Substitutions in a minibinder against the probable peptidoglycan transglycosylase RlpA

Target, RlpA from Candidatus Marinimicrobia: MNYRVVFLGLSAILLFSCASSPRYTYERDYRRKTGEGIADLIKGVKHTAIMTASFYGKDFHGRKTSSGEIFDMYGLTAAHKTLPLGTIIKVTYLKTGKSVIVKINDRGPFIPGRDLDLSYGAAAKIGLDKDGVGKVKVTVIKWGDE

Starting binder, 69 residues: MVLKRYRHGDIIYLAKKTESGRYEFVGYFKGDKSSENPIESFKDESSLLAYVKKFVEKYPDIIEDDKED

Folding the sequences together gives this model.
Amino acid sequence: MNYRVVFLGLSAILLFSCASSPRYTYERDYRRKTGEGIADLIKGVKHTAIMTASFYGKDFHGRKTSSGEIFDMYGLTAAHKTLPLGTIIKVTYLKTGKSVIVKINDRGPFIPGRDLDLSYGAAAKIGLDKDGVGKVKVTVIKWGDE
Amino acid sequence: MVLKRYRHGDIIYLAKKTESGRYEFVGYFKGDKSSENPIESFKDESSLLAYVKKFVEKYPDIIEDDKED
């Protein structure tokens, strides 16, 4: 119980990885069919990609982000390792079909297998806060200046 | 204060005590401290070190690193 609370991403990963064969096969096929998204998105070759997203824990509210802004967990922001700071993206949670528009203002996440960390406010708008981790479609609306 | 340091490729991981007295596990790109991003935060050292032990056991390519030169 407490271990799962402390490691939110771990429990969500374990739940996903323990999926039955049909669910596992669907996720693999879905990734293949949507192709290589992230590298092409970063290079500007495509404007969409599929990413594994989670969200920041509450203990990080008020910290300085990589852009120099102060992280507001109730705002609409996200972290990505390489998208230019200031980039505006539309994030669609594949499970719910709900979308939110956020600004990239931070670097990370650095947990292996994670591509995007949303603010809590953004995650709650699309229902990701209830699952902890999930697959999202990311569409670049406007590239940041850095 | 840095307690433990790990590396995987261009990513550095630190287990550290912050100035506020909290214990954090963070990651950042080598040579770019502004990229530092928190992974987990704890009130005490034993909780941090227990988390870090499980983290590096789960991801064996993350290797304990010597001091930054």
């Amino acid at each position: 119980m407490n271990y799962r609370v402390v490691f939110l991403g771990l429990s969500a990963i374990l739940l996903f990885s323990c999926a039955s064969s049909p669910r596992y096969t669907y996720e693999r096929d879905y990734r293949r069919k949507t192709g290589e998204g992230i590298a092409d998105l970063i290079k500007g070759v495509k404007h969409t990609a599929i990413m594994t997203a989670s969200f920041y824990g509450k203990d990080f509210h008020g910290r300085k982000t990589s852009s120099g802004e102060i992280f507001d967990m109730y705002g609409l922001t996200a972290a990505h390792k390489t998208l230019p700071l200031g980039t505006i993206i539309k994030v669609t949670y594949l499970k719910t079909g709900k979308s939110v528009i956020v600004k990239i203002n931070d670097r990370g996440p650095f947990i292996p297998g994670r591509d995007l960390d949303l603010s809590y406010g953004a995650a709650a708008k699309i229902g990701l806060d209830k699952d902890g981790v999930g697959k999202v479609k990311v569409t670049v609306i406007k590239w940041g200046d850095e | 204060m840095v307690l433990k340091r790990y590396r995987h490729g261009d990513i550095i991981y630190l287990a550290k005590k912050t100035e506020s007295g909290r214990y954090e596990f963070v990651g950042y790109f080598k040579g770019d401290k502004s990229s530092e991003n928190p992974i987990e935060s704890f009130k005490d050292e034993s909780s941090l070190l227990a988390y870090v032990k499980k983290f590096v056991e789960k991801y064996p390519d993350i290797i304990e690193d010597d001091k930054e030169d």

The site centered on a target loop running from Asp106 to Pro112. Binder Ile11, Tyr13 and Phe29, on neighboring strands, gathered around its Phe110, while binder Ile39, Phe55 and Tyr59 covered Ile111 and Pro112. Binder Asn37 lay between this loop and target Tyr56. To one side, binder Arg22 and Glu24 formed salt bridges with target Asp59 and Arg63, respectively.

All structures and outcomes described here were computed, and none was measured. Each candidate was built on, and compared with, the best design so far, called the reference.

Candidate 1. N37H+E40I+Y51I improved predicted binding. Binder Asn37 had hydrogen-bonded to target Tyr56, Asp106 and the Arg107 backbone. His37 kept the latter two bonds, packed against Tyr56 instead, and added packing on Pro109 and a hydrogen bond to Asp117. Its ring offers both a flat surface and polar nitrogens, which plausibly suited this partly aromatic, partly acidic spot. Neither new isoleucine held a steady target contact, though their contribution could not be separated out. This candidate became the reference.

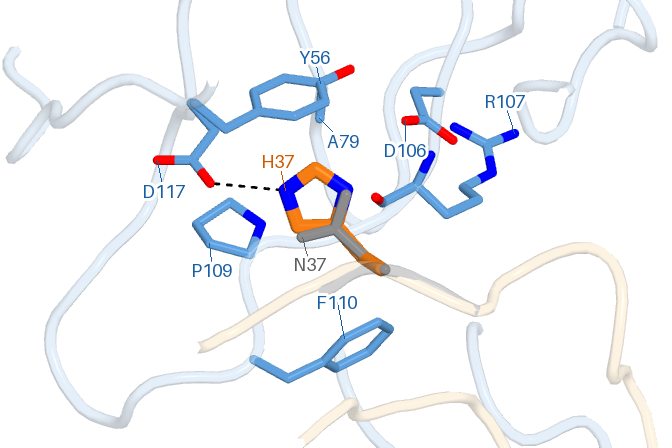
N37H near target Tyr56, Asp106, Pro109 and Asp117, with the old side chain in gray, the new one in orange and target residues in blue. Only one of the repeated predictions is pictured each time, with dashes for its possible hydrogen bonds; some don't hold up in repeat predictions, and the text doesn't count them.

Candidate 2. With Y13H+F29Y, the modelled interaction got much weaker, and the binder could not be placed with confidence. In the reference, binder Tyr13 packed on target Phe110 and hydrogen-bonded to its backbone, while binder Phe29 lay against Lys81 and Phe110. The shorter histidine may have missed that bond, or the hydroxyl added at 29 may have lacked room.

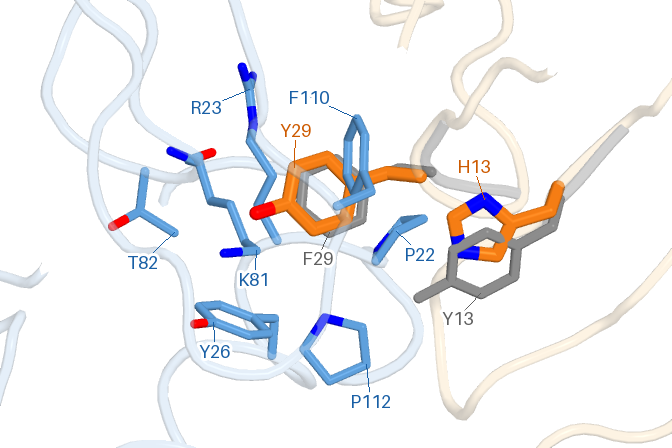
Y13H and F29Y near target Lys81, Phe110 and Pro112.

Candidate 3. F29D+D32Q was far less likely to bind, by the model, and yielded no reliable complex. Aspartate might seem a good partner for target Lys81, but it removed the binder ring that also covered Phe110. That loss was the likelier cause, since binder Asp32 had no steady target contact.

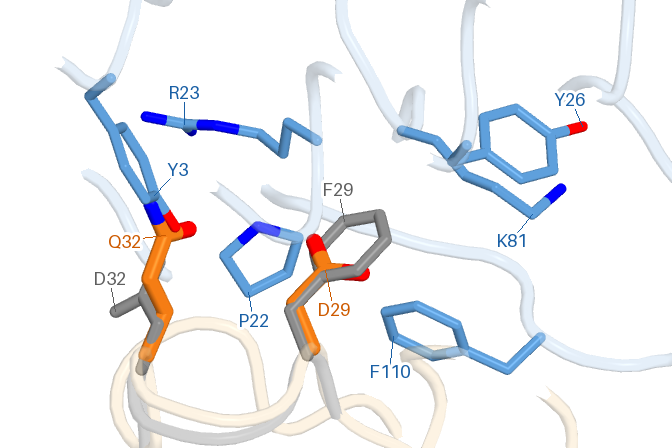
F29D and D32Q with target Arg23, Tyr26, Lys81 and Phe110.

Candidate 4. R22L+Y59W was expected to enhance affinity. Binder residue 22 gave up its salt bridge with target Asp59 and packed against it as leucine. Binder Trp59 sat on target Pro112, as tyrosine had, and its broader ring may have covered the proline better. The binder also shifted on the target, so neither substitution could be credited alone. Both joined the earlier three in the new reference.

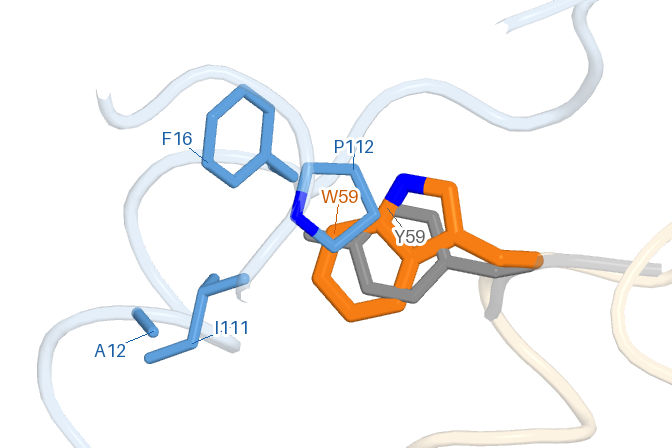
Y59W beside target Ala12, Phe16, Ile111 and Pro112.

Candidate 5. G27D+F29T was predicted to diminish binding sharply, leaving the binding mode uncertain. Binder Gly27 had only grazed target Phe110, and aspartate would bring bulk and charge close to that nonpolar ring. Threonine was probably too small to replace binder Phe29 against target Lys81 and Phe110.

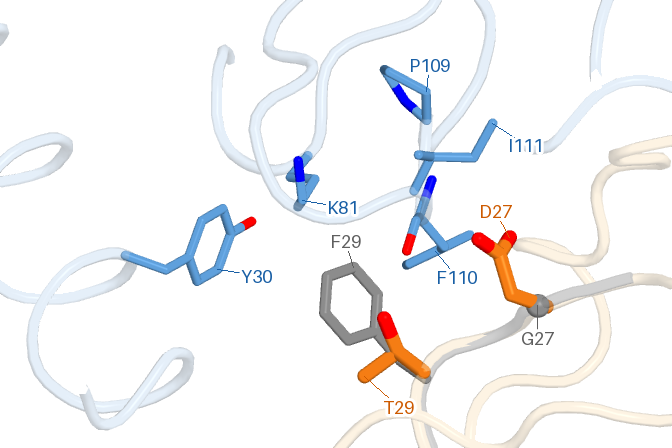
G27D and F29T near target Lys81, Pro109 and Phe110.

Candidate 6. H8S+E24D+I40K left predicted binding essentially unchanged. Binder Asp24 kept the salt bridge to target Arg63 but lost glutamate's packing on Phe60, while positions 8 and 40 were marginal before and after. As the binder shifted, its Ser41 traded a hydrogen bond to target Asp59 for packing on Phe60, its Phe29 reached Arg23, and its Leu22 and His37 stopped packing on Asp59 and Asp117. Gains and losses apparently balanced, and the reference was retained.

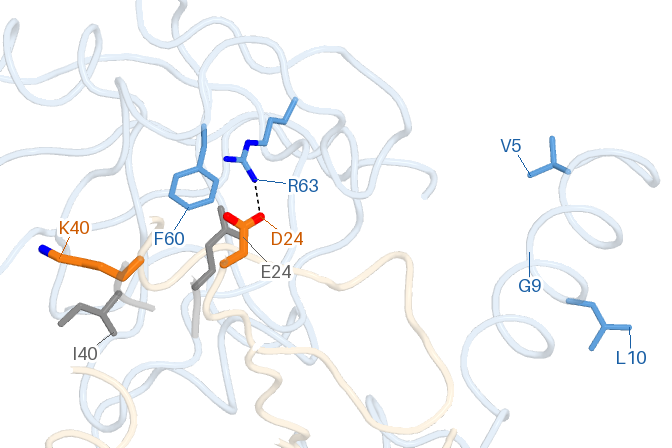
E24D and I40K with target Gly9, Leu10, Phe60 and Arg63.

Candidate 7. For E24D+I39V, predicted binding was reduced. Binder Asp24 again paired with target Arg63, and Ser41 and His37 changed contacts as in candidate 6. Binder Val39 still touched target Ile111, but with one carbon fewer than isoleucine. Because E24D had been tolerated in other company, looser packing at 39 was the more plausible explanation.

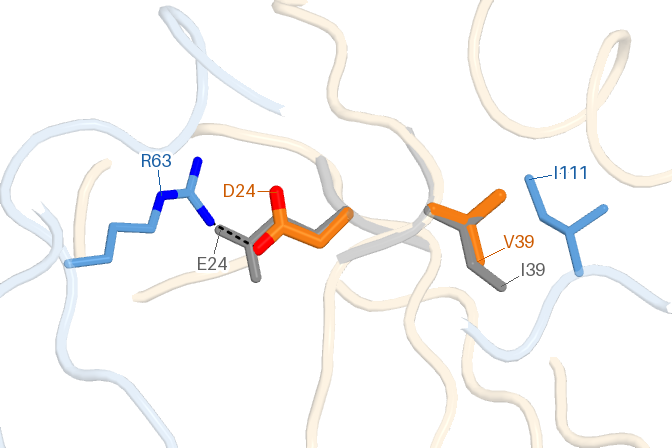
E24D and I39V with target Arg63 and Ile111.

Candidate 8. F29L+I39L+F42Q was expected to reduce affinity greatly, and no dependable pose emerged. The leucines kept positions 29 and 39 nonpolar but changed the shapes presented to target Phe110 and Ile111, suggesting that hydrophobicity alone was insufficient. Binder Phe42 had no steady target contact, though it may have supported the fold.

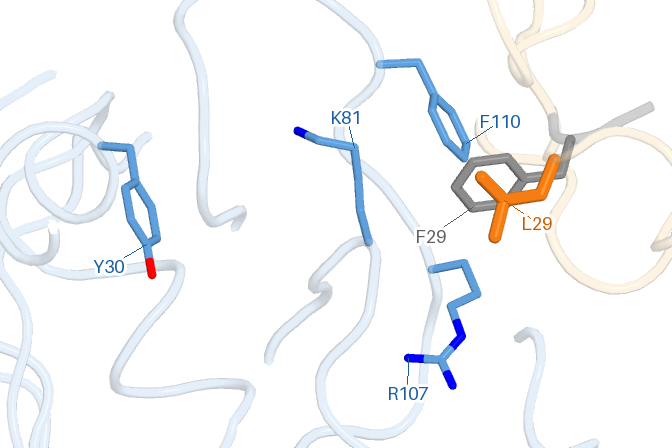
F29L among target Tyr30, Lys81, Arg107 and Phe110.

Candidate 9. H37R+P38V+W59Y made the modelled interaction far weaker, with no well-defined complex. In the reference, binder His37 nestled between target Tyr56 and the Arg107 to Phe110 stretch, hydrogen-bonding to Asp117 and the Arg107 backbone. Arginine was perhaps too long for this space. The candidate also lost rigid binder Pro38, which rested on target Tyr56 and Phe60, and had a smaller ring at 59.

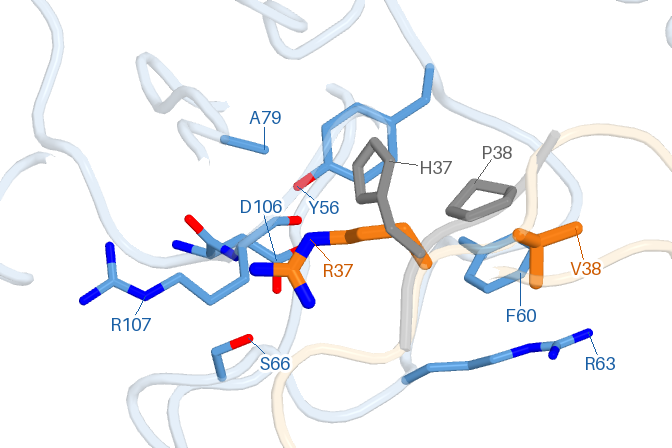
H37R and P38V near target Tyr56, Phe60, Asp106 and Arg107.

Candidate 10. By the model, F29H+F42Y was much less likely to bind. Binder His29 still packed on target Phe110, reached Arg107, and replaced packing on Lys81 with a hydrogen bond to its backbone, in a shifted pose. Binder residue 42 remained without a steady contact. These contacts did not readily explain the drop, although a polar ring may be a poor substitute for phenylalanine here.

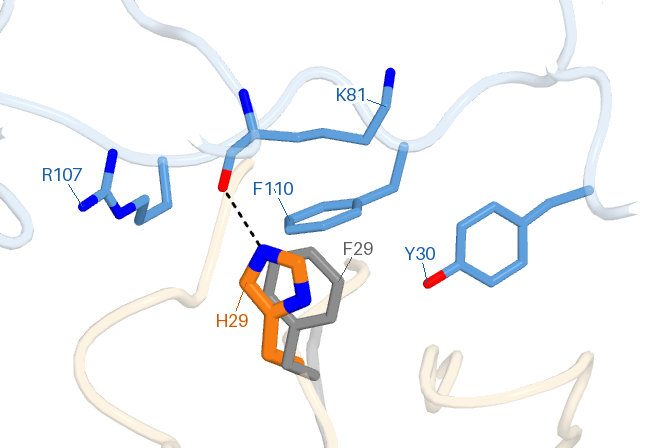
F29H with target Tyr30, Lys81, Arg107 and Phe110.

Candidate 11. H37K+I40F greatly reduced predicted binding, and the binder's position became uncertain. Lysine could in principle pair with target Asp117, but its flexible chain lacks the flat face that binder His37 set against the loop. The other substitution added bulk where binder Ile40 had only brushed target Gly9 and Leu10.

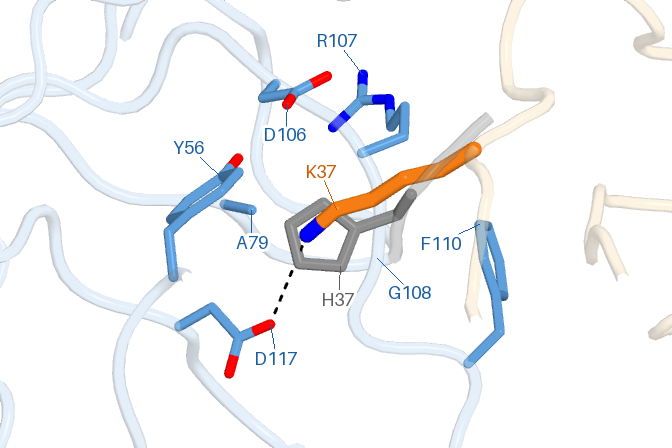
H37K near target Tyr56, Asp106, Phe110 and Asp117.

Candidate 12. H8Y+I11Y was predicted to diminish binding severely, and the model settled on no clear arrangement. Binder Ile11 had packed on target Phe110, where a larger tyrosine may have caused crowding. Binder His8 had scarcely reached target Tyr26, but its enlargement could also have contributed.

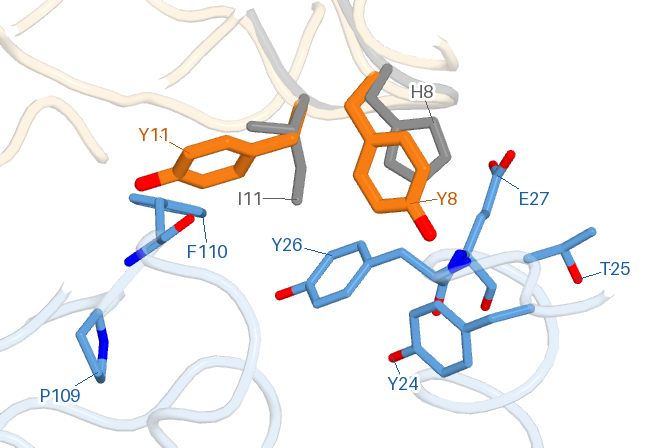
H8Y and I11Y with target Tyr26, Pro109 and Phe110.

Candidate 13. With H8S+Y28S+W59Y, the modelled interaction got weaker. Binder Ser8 lost a faint contact with target Tyr26, residue 28 still just grazed Phe110, and His37 stopped packing on Asp117. Binder Tyr59 remained on target Pro112 with a smaller ring. The result was consistent with a preference for tryptophan at 59, although removing the ring at 28 may also have mattered.

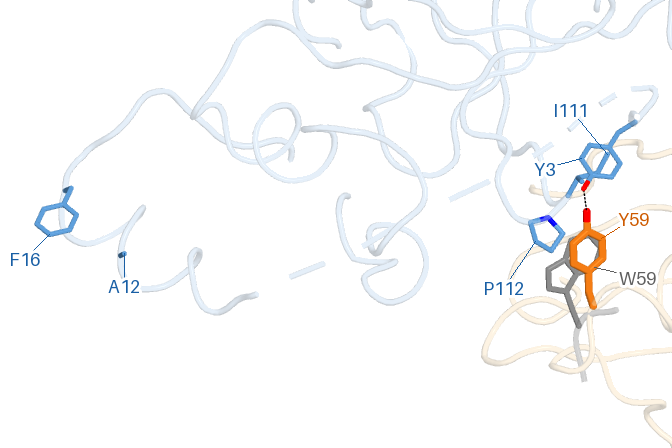
W59Y beside target Ala12, Phe16, Ile111 and Pro112.

Candidate 14. Y13H+E24Y was expected to reduce affinity markedly and produced no trustworthy pose. Tyrosine at binder position 24 could not form glutamate's salt bridge with target Arg63. As in candidate 2, histidine at 13 also put the hydrogen bond to the target's Phe110 backbone at risk.

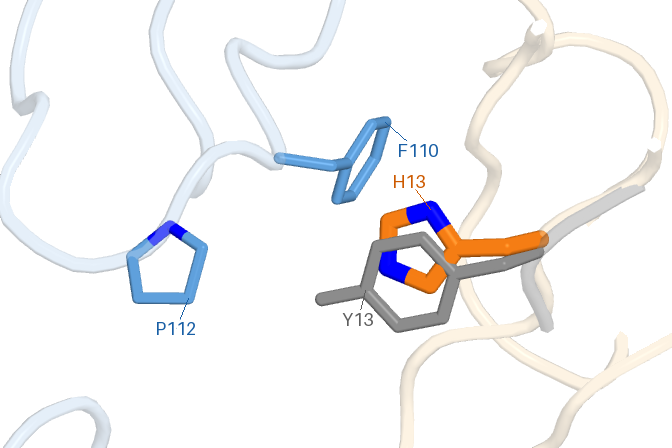
Y13H with target Phe110 and Pro112.

Candidate 15. Predicted binding fell steeply with D10Y+E24D+F29L, and the complex was poorly defined. Binder Asp10 had no steady target contact, and Asp24 had preserved the bridge to target Arg63 in earlier candidates. Suspicion therefore fell mainly on leucine, which lacks the aromatic face that binder Phe29 offered target Phe110.

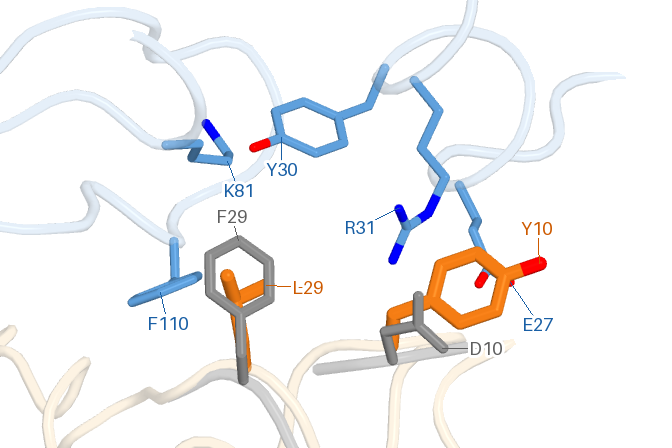
D10Y and F29L near target Tyr30, Lys81 and Phe110.

Candidate 16. Y28W+K58I+D61E was far less likely to bind, according to the model, which found no convincing placement. Binder Lys58 had hydrogen-bonded to the backbone of target Ile13, something an isoleucine side chain cannot do. Tryptophan also added bulk where binder Tyr28 had only skimmed target Phe110, while binder Asp61 had no steady contact to lose.

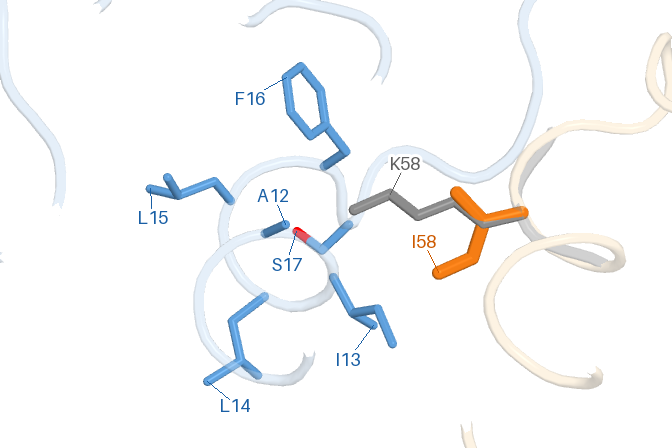
K58I beside target Ala12, Ile13, Leu14 and Phe16.

Candidate 17. F29W+H37Y weakened the modelled interaction greatly and left the pose unresolved. Both binder positions stayed aromatic but grew, and both had already been packed against target Phe110. The larger rings may not have fitted, and tyrosine was unlikely to reproduce the hydrogen bonds of binder His37.

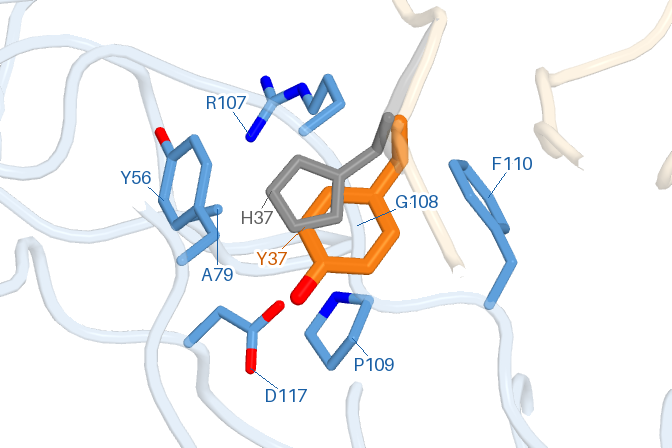
H37Y among target Tyr56, Arg107, Phe110 and Asp117.

Candidate 18. I11T+L22I+H37T was predicted to diminish binding heavily, with no credible complex. Threonine at binder position 11 offered target Phe110 less nonpolar surface, and at 37 it was probably too short to span from Tyr56 to the loop and Asp117. L22I reshaped the side chain touching target Asp59, with unknown effect.

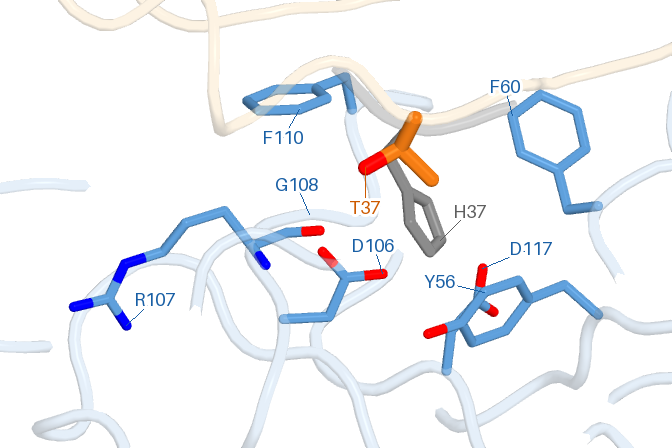
H37T with target Tyr56, Arg107, Phe110 and Asp117.

The best design overall was candidate 4, carrying R22L+N37H+E40I+Y51I+Y59W. It had a confidently modelled interface and was predicted to bind far better than the starting design.

Final binder: MVLKRYRHGDIIYLAKKTESGLYEFVGYFKGDKSSEHPIISFKDESSLLAIVKKFVEKWPDIIEDDKED

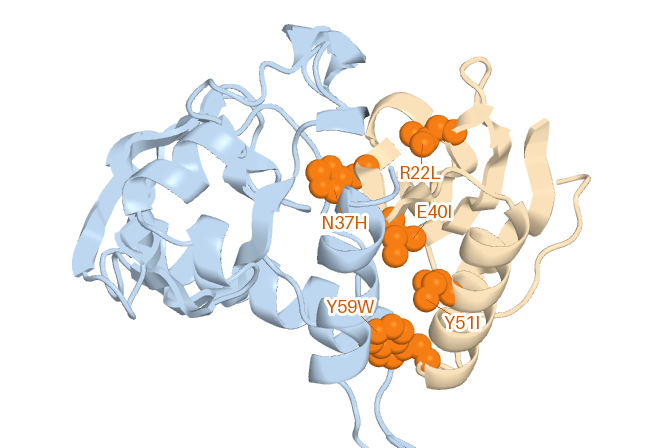
The whole final complex, with the target in pale blue, the binder in pale orange and side chains that differ from the start as orange spheres.

The predictions favored a binder closely fitted to the target's Asp106 to Pro112 loop, although no substitution was tested alone. Around target Phe110, they favored nonpolar Ile11, Tyr13 with its hydrogen bond to the target backbone, and the plain aromatic ring of Phe29. At binder position 37 they favored histidine, compact and flat enough to pack on the loop while hydrogen-bonding to target Asp117 and the Arg107 backbone, with Pro38 resting on target Tyr56 and Phe60. Target Ile111 and Pro112 were best covered by large nonpolar side chains, namely binder Ile39, Phe55 and Trp59.

At the edges, the favored designs kept an acid at binder position 24 for target Arg63 and a hydrogen-bond donor at 58 for the target's Ile13 backbone, whereas the salt bridge from position 22 was dispensable. The predictions argued against replacing binder Phe29, even with a similar ring, against exchanging His37 for a long, bulky or short branched side chain, and, more tentatively, against altering Ile11 or Tyr13 or trimming the side chains at 39 and 59.